Reviewing a two-helix minibinder against a MazG-like domain

The target is an NTP pyrophosphohydrolase MazG-like domain-containing protein, and the sequence used may be one domain of it: MEIFNKIREWAEDKEILAKGNIKTQYIKLQEECGELAEAILKEDQVEIRDAVGDIVIVLTSLSEMAGFNIEAGIMEAYFEIQNRKGKIINNNFVKKQENDETIHFPH
The binder is an 88-residue minibinder, and the first incumbent was this starting design: MKKKLSEEEIRKRARKLRKASRAAQDRLFDAMEAVFEKYEAVNKASGGSDSEAADKKREKLFKKFRKLLKEYMKIGANVRNKIKKLVQ

This is the structural model for those sequences.
């Protein structure tokens, strides 16, 4: 249910959030992605599942370091997917024009 | 001049700052969840149809979600900055 809360508690207990940084979490993410690639090539379903779980754990900690909880990031992405869903159903694969887009960074 | 804090004092103050910000961030996330549920309710009520009224409601809810997320992140950034100053 609140598995992301348990992951954040774990990361706090291990001082990952206090002593880590986004760069080291990104490197860890790439390591886990490499393990996933190996598991896919071996067609090892257990290792695929394990690697996917580890990737999510790393992303949960990275999100906290970036200042948001992973659930909020997923919800925001879901809002965007819902908008694209309408475009795909409408017609051909019509992508939004993303030149100066709705999701602007402040400078 | 500038007084140096011990590592234990830094840890104590950082924990207090994180605890105070956590309550505010939890309230903001609860509000984000409420917005998400309202968004899903619009989808269920419309049966997936794209009426102009449903589109306007979805757009308003998405903008509200982003405003709440922005405030959530601002609180987190402020806490990190305060903790960074403790170690200087």
């Amino acid at each position: 249910m609140e598995i992301f809360n348990k992951i954040r508690e774990w990361a706090e207990d291990k001082e990952i959030l206090a002593k880590g940084n986004i760069k080291t979490q990104y490197i860890k993410l790439q390591e886990e992605c490499g393990e996933l690639a190996e598991a896919i090539l071996k067609e090892d379903q257990v290792e695929i599942r394990d690697a996917v779980g580890d990737i999510v754990i790393v992303l949960t900690s990275l999100s906290e370091m970036a200042g948001f909880n992973i659930e909020a990031g997923i919800m925001e992405a879901y809002f965007e997917i819902q908008n694209r869903k309408g475009k795909i159903i409408n017609n051909n694969f019509v992508k939004k024009q993303e030149n100066d887009e709705t999701i602007h960074f402040p400078h | 001049m500038k007084k140096k804090l011990s590592e234990e004092e830094i840890r104590k103050r950082a924990r207090k700052l994180r605890k105070a910000s956590r309550a505010a961030q939890d309230r903001l996330f609860d509000a984000m969840e409420a917005v998400f549920e309202k968004y899903e309710a619009v989808n269920k009520a419309s049966g997936g149809s794209d009426s102009e009224a449903a589109d306007k409601k979805r757009e308003k809810l998405f903008k509200k979600f982003r405003k709440l997320l922005k405030e959530y992140m601002k609180i987190g950034a402020n806490v990190r900055n305060k903790i960074k100053k403790l170690v200087q």

The structures and the effects on binding described here were all computed; none was measured in an experiment. Whether any of these designs really binds is unknown.

The binder lay across a largely helical face of the target. In the starting model, its first helix placed Phe29, Met32, Phe36 and Tyr39 along target residues from Asn69 to Gln82, a stretch that includes Ala72, Met75, Tyr78 and Phe79. Its second helix added Phe62 and Phe65 near Phe79, and Tyr72 and Met73 near the target loop Gly67-Phe68-Asn69. Charge framed this greasy strip: binder Arg22 paired with target Glu12, and binder Arg66 with target Glu76 and Glu80.

The first round tested Tyr39→Asn, on the binder's first helix. Tyr39 had rested against target Phe79 and Gln82. The mutation was expected to hurt, and the incumbent stayed. The model gave no dependable placement for the variant, so its contacts cannot be read. Asn lacks the aromatic ring that covered Phe79, which probably explains the loss.

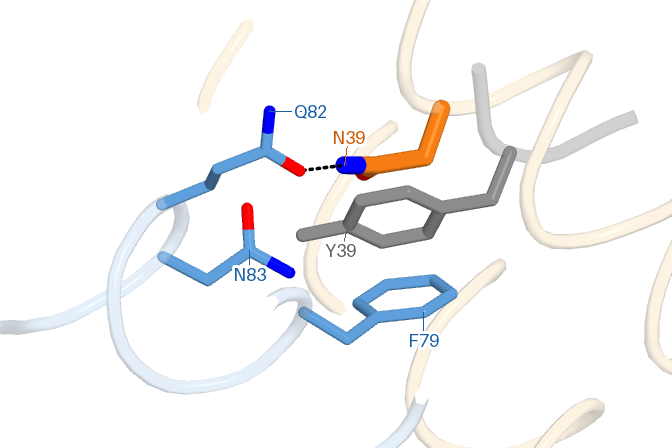
Tyr39→Asn in close-up, with the old side chain gray, the new one orange, and target residues Phe79, Gln82 and Asn83 blue. Only one of the repeated predictions is pictured each time, with dashes for its possible hydrogen bonds; some don't hold up in repeat predictions, and the text doesn't count them.

The next round made Asp50→Ser, in the loop joining the helices, where Asp50 had no lasting contact with the target. It was expected to make almost no difference, and the incumbent was kept. Ser50 found no lasting contact either, which fits a position away from the interface.

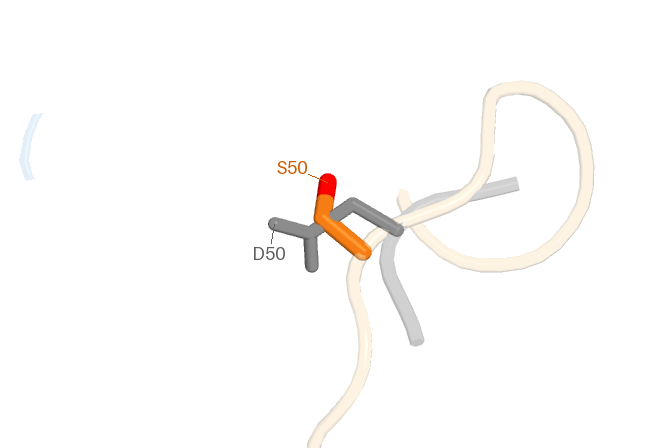
Asp50→Ser, with the old binder laid onto the new pose and no target residue close enough to be drawn.

Four mutations then came together: Tyr39→Ile on the first helix, and Arg66→Tyr, Tyr72→Thr and Arg80→Lys on the second. Tyr39 covered Phe79 and Gln82, Arg66 formed salt bridges with target Glu76 and Glu80, Tyr72 lay on Gly67, Phe68 and Asn69, and Arg80 only grazed Glu64, Met65 and Ala66. The set was expected to hurt, so none was carried forward. No trustworthy pose emerged. Losing two aromatic rings and the charge pairing of Arg66 may have contributed, but the shares cannot be separated.

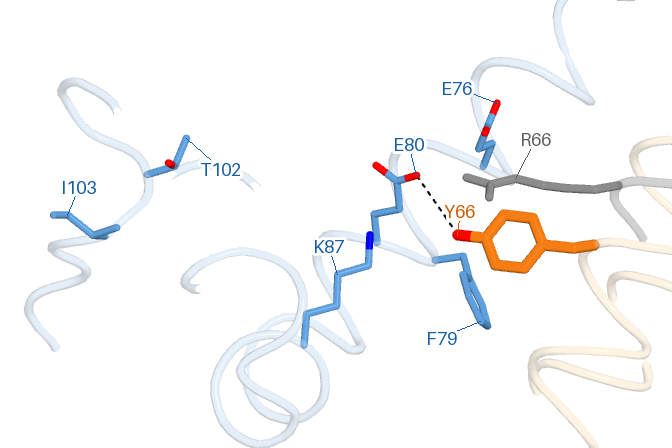
Arg66→Tyr, drawn with target residues Glu76, Phe79, Glu80, Lys87, Thr102 and Ile103.

Arg80→Leu followed, near the end of the second helix, where Arg80 made only faint contact with Glu64, Met65 and Ala66. Predicted binding hardly moved, and the incumbent stayed. Leu80 did settle against target Met65, and binder Lys84 gained a hydrogen bond to the backbone of Gly20, but binder Glu7 came near the like-charged Glu15. The contacts do not show clearly why the gains failed to count.

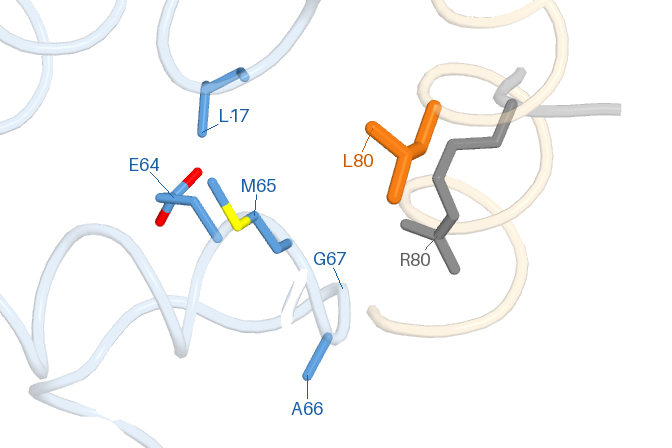
Arg80→Leu beside target residues Leu17, Glu64, Met65, Ala66 and Gly67.

The following round put Phe62→Asn into the second helix. Phe62 had been lying on target Phe79 and the side of Glu80. This mutation was expected to hurt badly, and the incumbent did not change. The variant's pose was too uncertain to interpret. A likely cause is the swap of a large greasy ring for a small polar side chain beside Phe79.

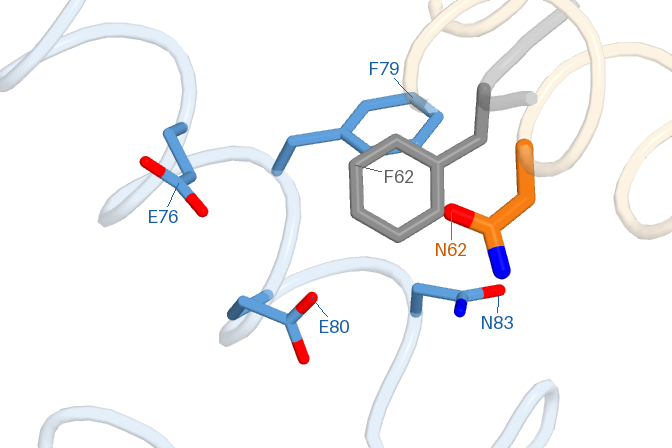
Phe62→Asn near target residues Glu76, Phe79, Glu80 and Asn83.

Another set of four combined Phe29→Arg, Glu33→His and Phe36→His on the first helix with Phe65→Leu on the second. Phe29 touched Asn69, Glu71, Ala72 and Met75; Glu33 just reached Met75; Phe36 covered Met75, Tyr78 and Phe79; and Phe65 lay over Ala72, Met75, Glu76 and Phe79. Together they were expected to do great harm, and all four were dropped. The model offered no reliable pose. Three Phe side chains had gone from a greasy surface, a plausible reason, though this round alone cannot say which mattered most.

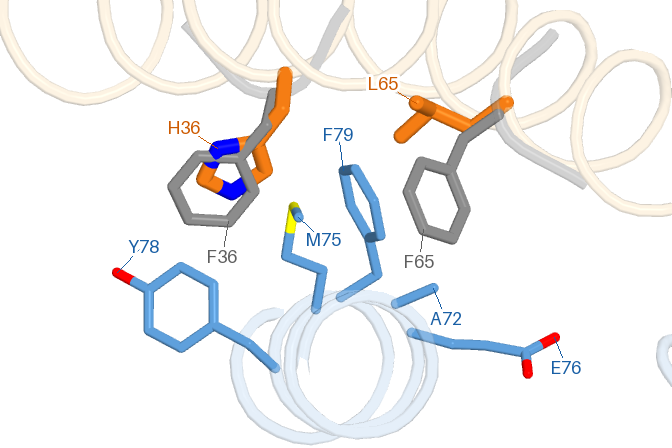
Phe36→His and Phe65→Leu, with the variant laid onto the earlier design's pose, near target residues Ala72, Met75, Glu76, Tyr78 and Phe79.

Phe65→Leu was then made alone. In the incumbent, Phe65 still spanned Ala72, Met75, Glu76 and Phe79 from the second helix. By itself the mutation was expected to hurt severely, and Phe65 was kept. Again no pose could be trusted. Leu is greasy too, so the missing aromatic ring is the likelier problem. The result also shows that this change could have accounted for much of the previous loss, without clearing the other three.

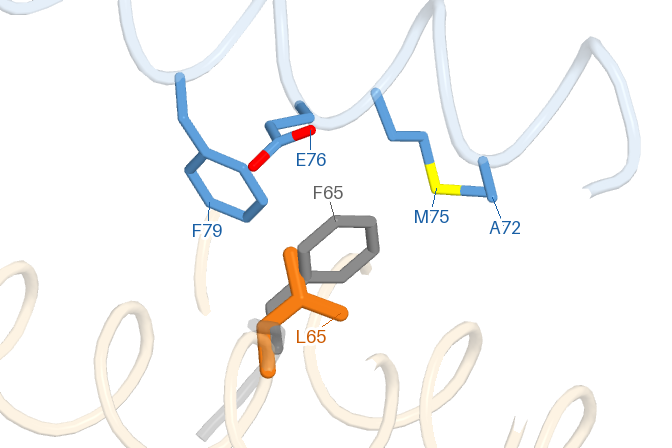
Phe65→Leu, with the variant laid onto the earlier design's pose, beside target residues Ala72, Met75, Glu76 and Phe79.

On the first helix, Phe29→His came next, replacing a side chain that touched Asn69, Glu71, Ala72 and Met75. It was expected to hurt, and the incumbent held. Its placement was not modelled with confidence. His keeps a ring but is more polar than Phe, which probably suits Ala72 and Met75 less well.

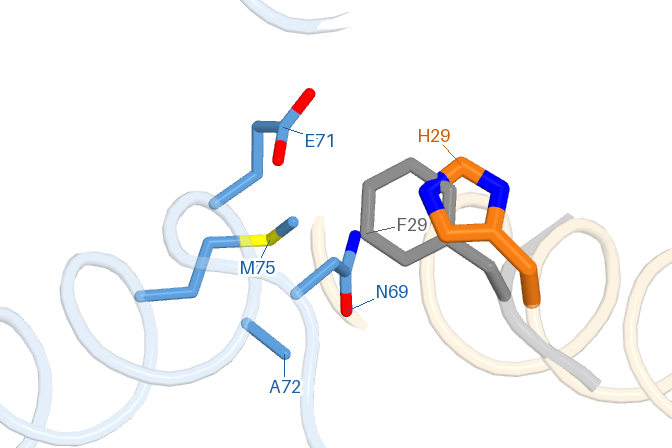
Phe29→His, with the variant laid onto the earlier design's pose, near target residues Asn69, Glu71, Ala72 and Met75.

The next round paired Met73→Gln with Arg80→Glu, both on the second helix. Met73 rested on target Phe68, while Arg80 grazed Glu64, Met65 and Ala66. The pair was expected to help, and both mutations passed into a new incumbent. Gln73 hydrogen-bonded to the backbone of Ala66 while still touching Gly67 and Phe68. Glu80 lay against Glu64 and Met65, and binder Leu69 gained contact with Ala72. The polar reach of Gln73 is a plausible source of the gain, but neither mutation was tested alone.

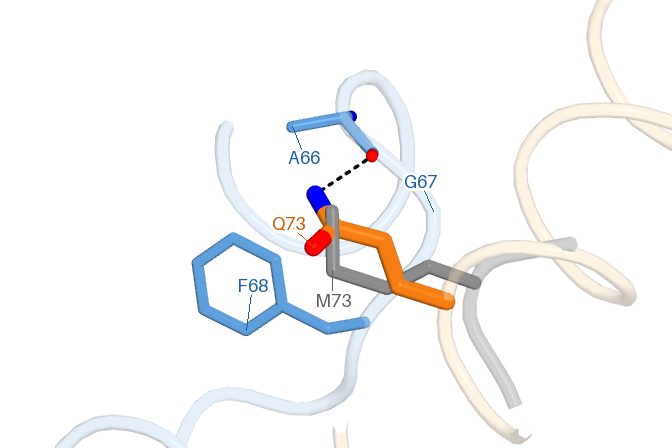
Met73→Gln near target residues Ala66, Gly67 and Phe68.

Ala14→Arg was tried on the new incumbent, early in the first helix, where Ala14 came only marginally close to target Glu12. It was expected to hurt greatly, and Ala14 stayed. Arg14 reached Ala18, but contacts disappeared elsewhere: Leu69 with Ala72, Tyr72 with Asn69, and Gln73 with Gly67. The bulk of Arg may have disturbed the fit, although the contacts do not prove it.

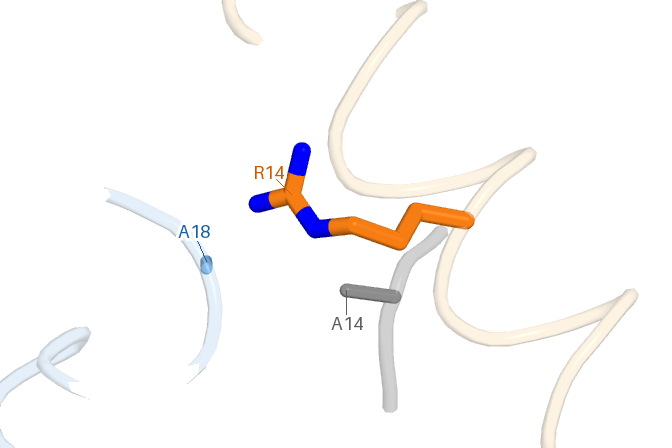
Ala14→Arg near target residue Ala18.

In the middle of the first helix, Phe36→Leu replaced a ring covering Met75, Tyr78 and Phe79. The predicted effect was strongly harmful, and the incumbent was unchanged. Leu36 kept Tyr78 and Phe79 but lost Met75, and the whole pose shifted. Contacts from Phe29 to Asn69, Met32 to Ala72 and Glu40 to Tyr78 went too, outweighing new ones from Glu33 to Met75 and Phe62 to Asn83. Leu probably fills less of this site than Phe.

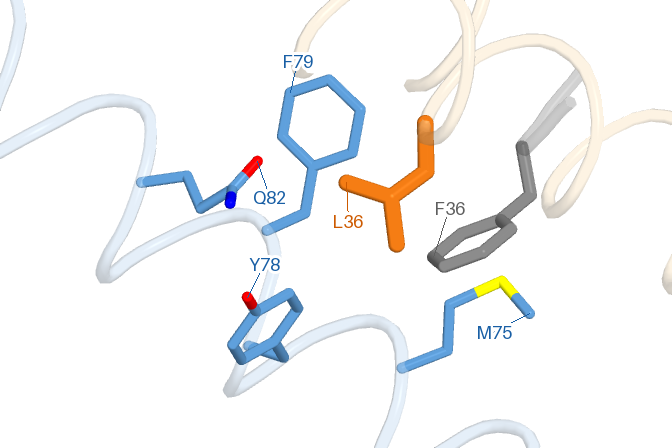
Phe36→Leu beside target residues Met75, Tyr78, Phe79 and Gln82.

Arg18→Ile also fell on the first helix. Arg18 formed a salt bridge with target Glu12 and lay along Leu17. A large loss was expected, so Arg18 remained. The pose was not dependable, but Ile cannot replace a positive charge facing Glu12, a likely reason for the harm.

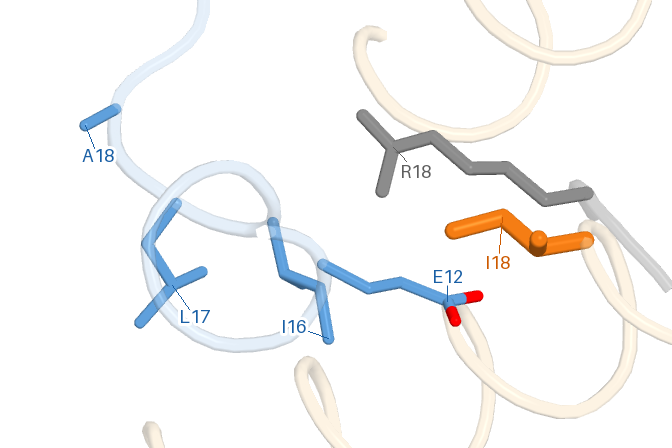
Arg18→Ile near target residues Glu12, Ile16, Leu17 and Ala18.

Val87→Tyr changed a residue near the end of the second helix that had no lasting target contact. It was expected to help and became part of the incumbent. Tyr87 hydrogen-bonded to Glu15 and covered Ala18 and Lys19. Lys84 gained a hydrogen bond to the backbone of Gly20, while Glu80 lost its contact with Met65. The larger side chain, with its hydroxyl, probably let an idle position take part.

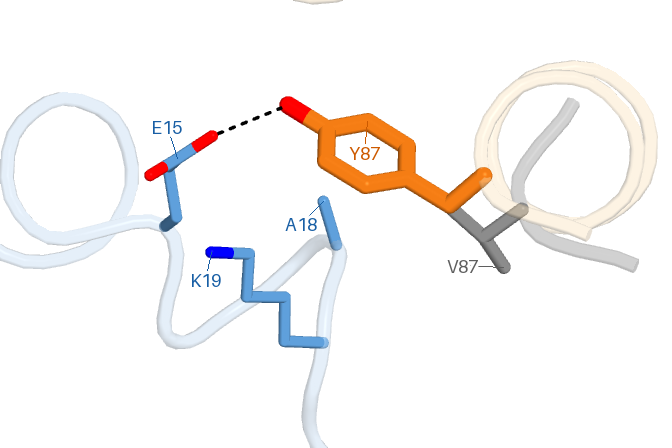
Val87→Tyr near target residues Glu15, Ala18 and Lys19.

The next round tried Tyr72→His, on the second helix, where Tyr72 lay against Phe68 and Asn69. The change was expected to be neutral, so the incumbent kept Tyr72. His72 held both contacts and added a hydrogen bond to Asn69, and binder Gln25 gained one to the backbone of Gly67. Lost contacts from Phe29 to Asn69, Leu69 to Ala72 and Ile83 to Ala18 may have offset these gains.

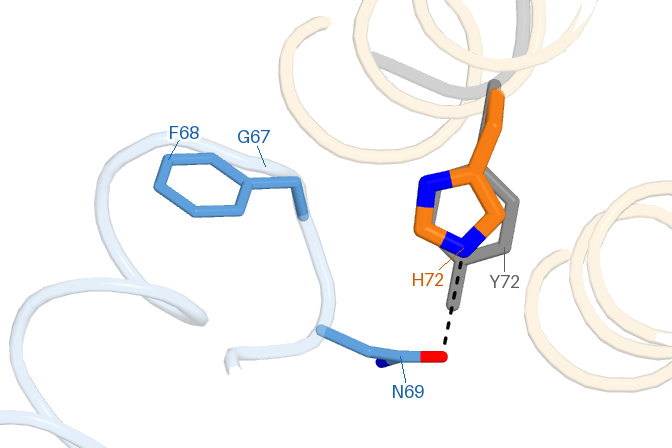
Tyr72→His beside target residues Gly67, Phe68 and Asn69.

Tyr39→Leu returned to the first helix and the side chain resting on Phe79 and Gln82. It was expected to hurt badly, and Tyr39 was retained. The model again lacked a reliable pose. Leu is greasy where Asn was polar, yet both did harm, which points to the lost aromatic ring.

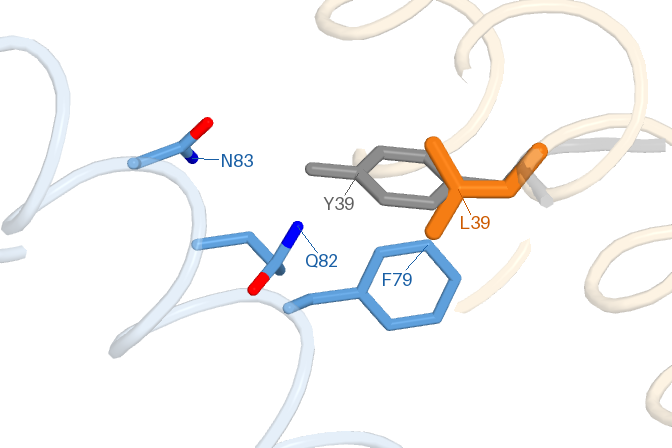
Tyr39→Leu, with the variant laid onto the earlier design's pose, near target residues Phe79, Gln82 and Asn83.

Glu80→Asn revisited the second helix, where Glu80 now only skimmed Leu17, Glu64 and Met65. The mutation was expected to help, and Asn80 joined the incumbent. It hydrogen-bonded to the backbone of Glu64 and Met65, while Tyr87 gained contact with Glu15 and Arg18 lost Leu17. Asn also removed a negative charge from beside Glu64, a reasonable explanation for the improvement.

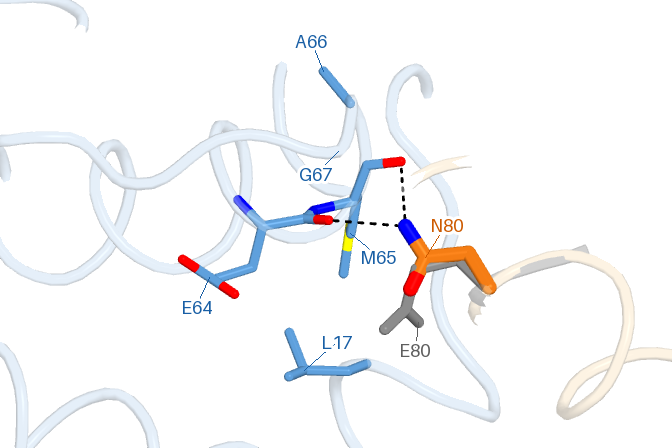
Glu80→Asn near target residues Leu17, Glu64, Met65, Ala66 and Gly67.

Ile83→Pro then altered the second helix at a residue resting on Ala18. Severe harm was expected, and the incumbent kept Ile83. Pro83 had no lasting contact, and Arg11 and Tyr87 lost their contact and hydrogen bond, respectively, with Glu15. Pro fits poorly inside a helix, so disruption there is the probable cause.

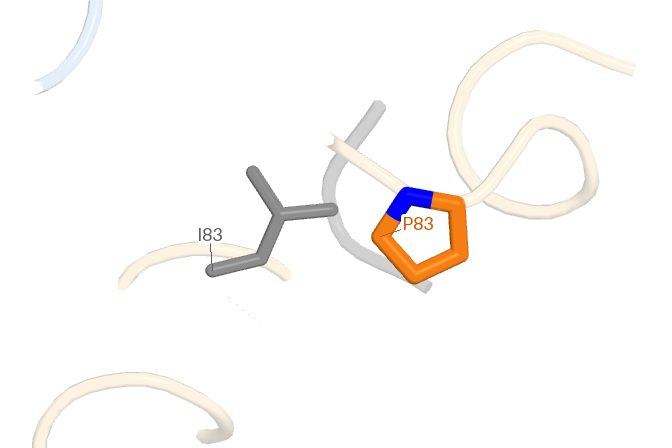
Ile83→Pro, with the old binder laid onto the new pose and no target residue close enough to be drawn.

The next round joined Ala14→Ser and Arg22→Gln on the first helix with Leu69→Phe and Tyr72→His on the second. Ala14 barely approached Glu12, Arg22 now sat loosely near Arg8 and Glu9, Leu69 touched Ala72 and Glu76, and Tyr72 lay on Phe68 and Asn69. The combination was expected to help, and all four mutations were adopted. Ser14 hydrogen-bonded to Glu12, and Gln22 to Arg8 and Asn69. Phe69 covered Phe68, Ala72, Gly73 and Glu76; His72 touched Phe68, Asn69 and Ala72 and hydrogen-bonded to the backbone of Asn69. Some first-helix contacts were lost, including Phe36 with Met75. Better polar matching and a larger ring at 69 may both have helped, but their shares are unknown.

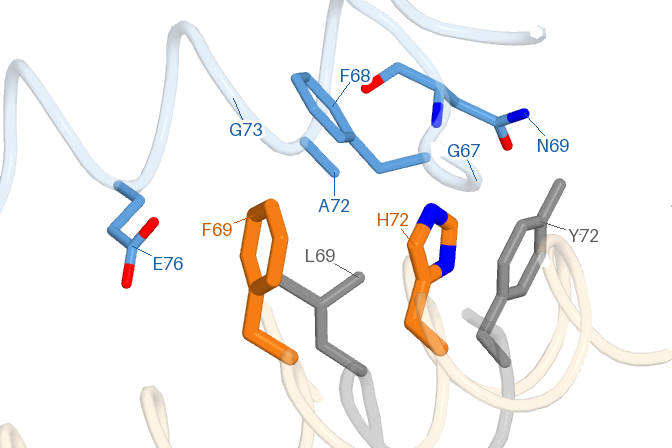
Tyr72→His and Leu69→Phe near target residues Gly67, Phe68, Asn69, Ala72, Gly73 and Glu76.

That incumbent was the best design overall, with predicted binding far better than the start: MKKKLSEEEIRKRSRKLRKASQAAQDRLFDAMEAVFEKYEAVNKASGGSDSEAADKKREKLFKKFRKLFKEHQKIGANVNNKIKKLYQ

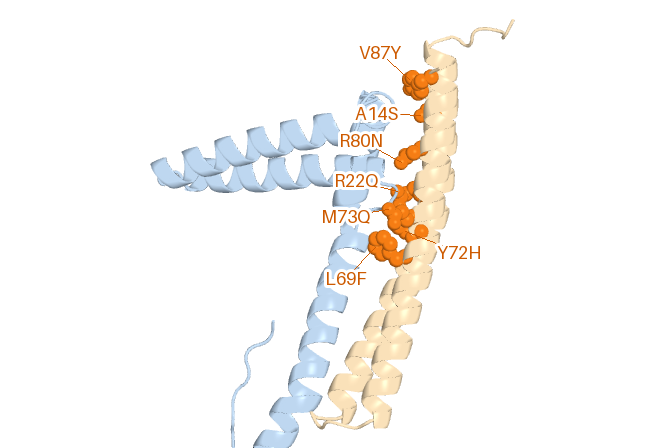
The whole final complex, with the target pale blue, the binder pale orange, and side chains that differ from the start shown as orange spheres.

For this target, the predictions favor an aromatic core from both binder helices. Phe29, Phe36, Phe62 and Phe65 should stay Phe on present evidence: the single replacements tried, His at 29, Leu at 36 and 65, and Asn at 62, were all expected to hurt. Tyr39 also needs its ring, since neither polar Asn nor greasy Leu served. Phe69 looks promising over Ala72 and Gly73, but arrived only in company.

Around that core, the predictions favor side chains matched to their neighbors. Arg18 should keep its positive charge for target Glu12. Position 80 suits a polar, uncharged Asn that can reach the backbone of Glu64 and Met65; Leu there brought no gain over Arg. Tyr87 suits the patch of Glu15, Ala18 and Lys19. Gln73, Ser14 and Gln22 form fitting hydrogen bonds, though none was tested alone. Position 72 accepted Tyr or His about equally when changed singly.

The things to avoid are Arg at position 14, Pro at 83, and trimming or polarizing the Phe side chains facing Ala72, Met75 and Phe79. Changing Asp50 to Ser offered nothing, so effort is better spent where a side chain can reach the target.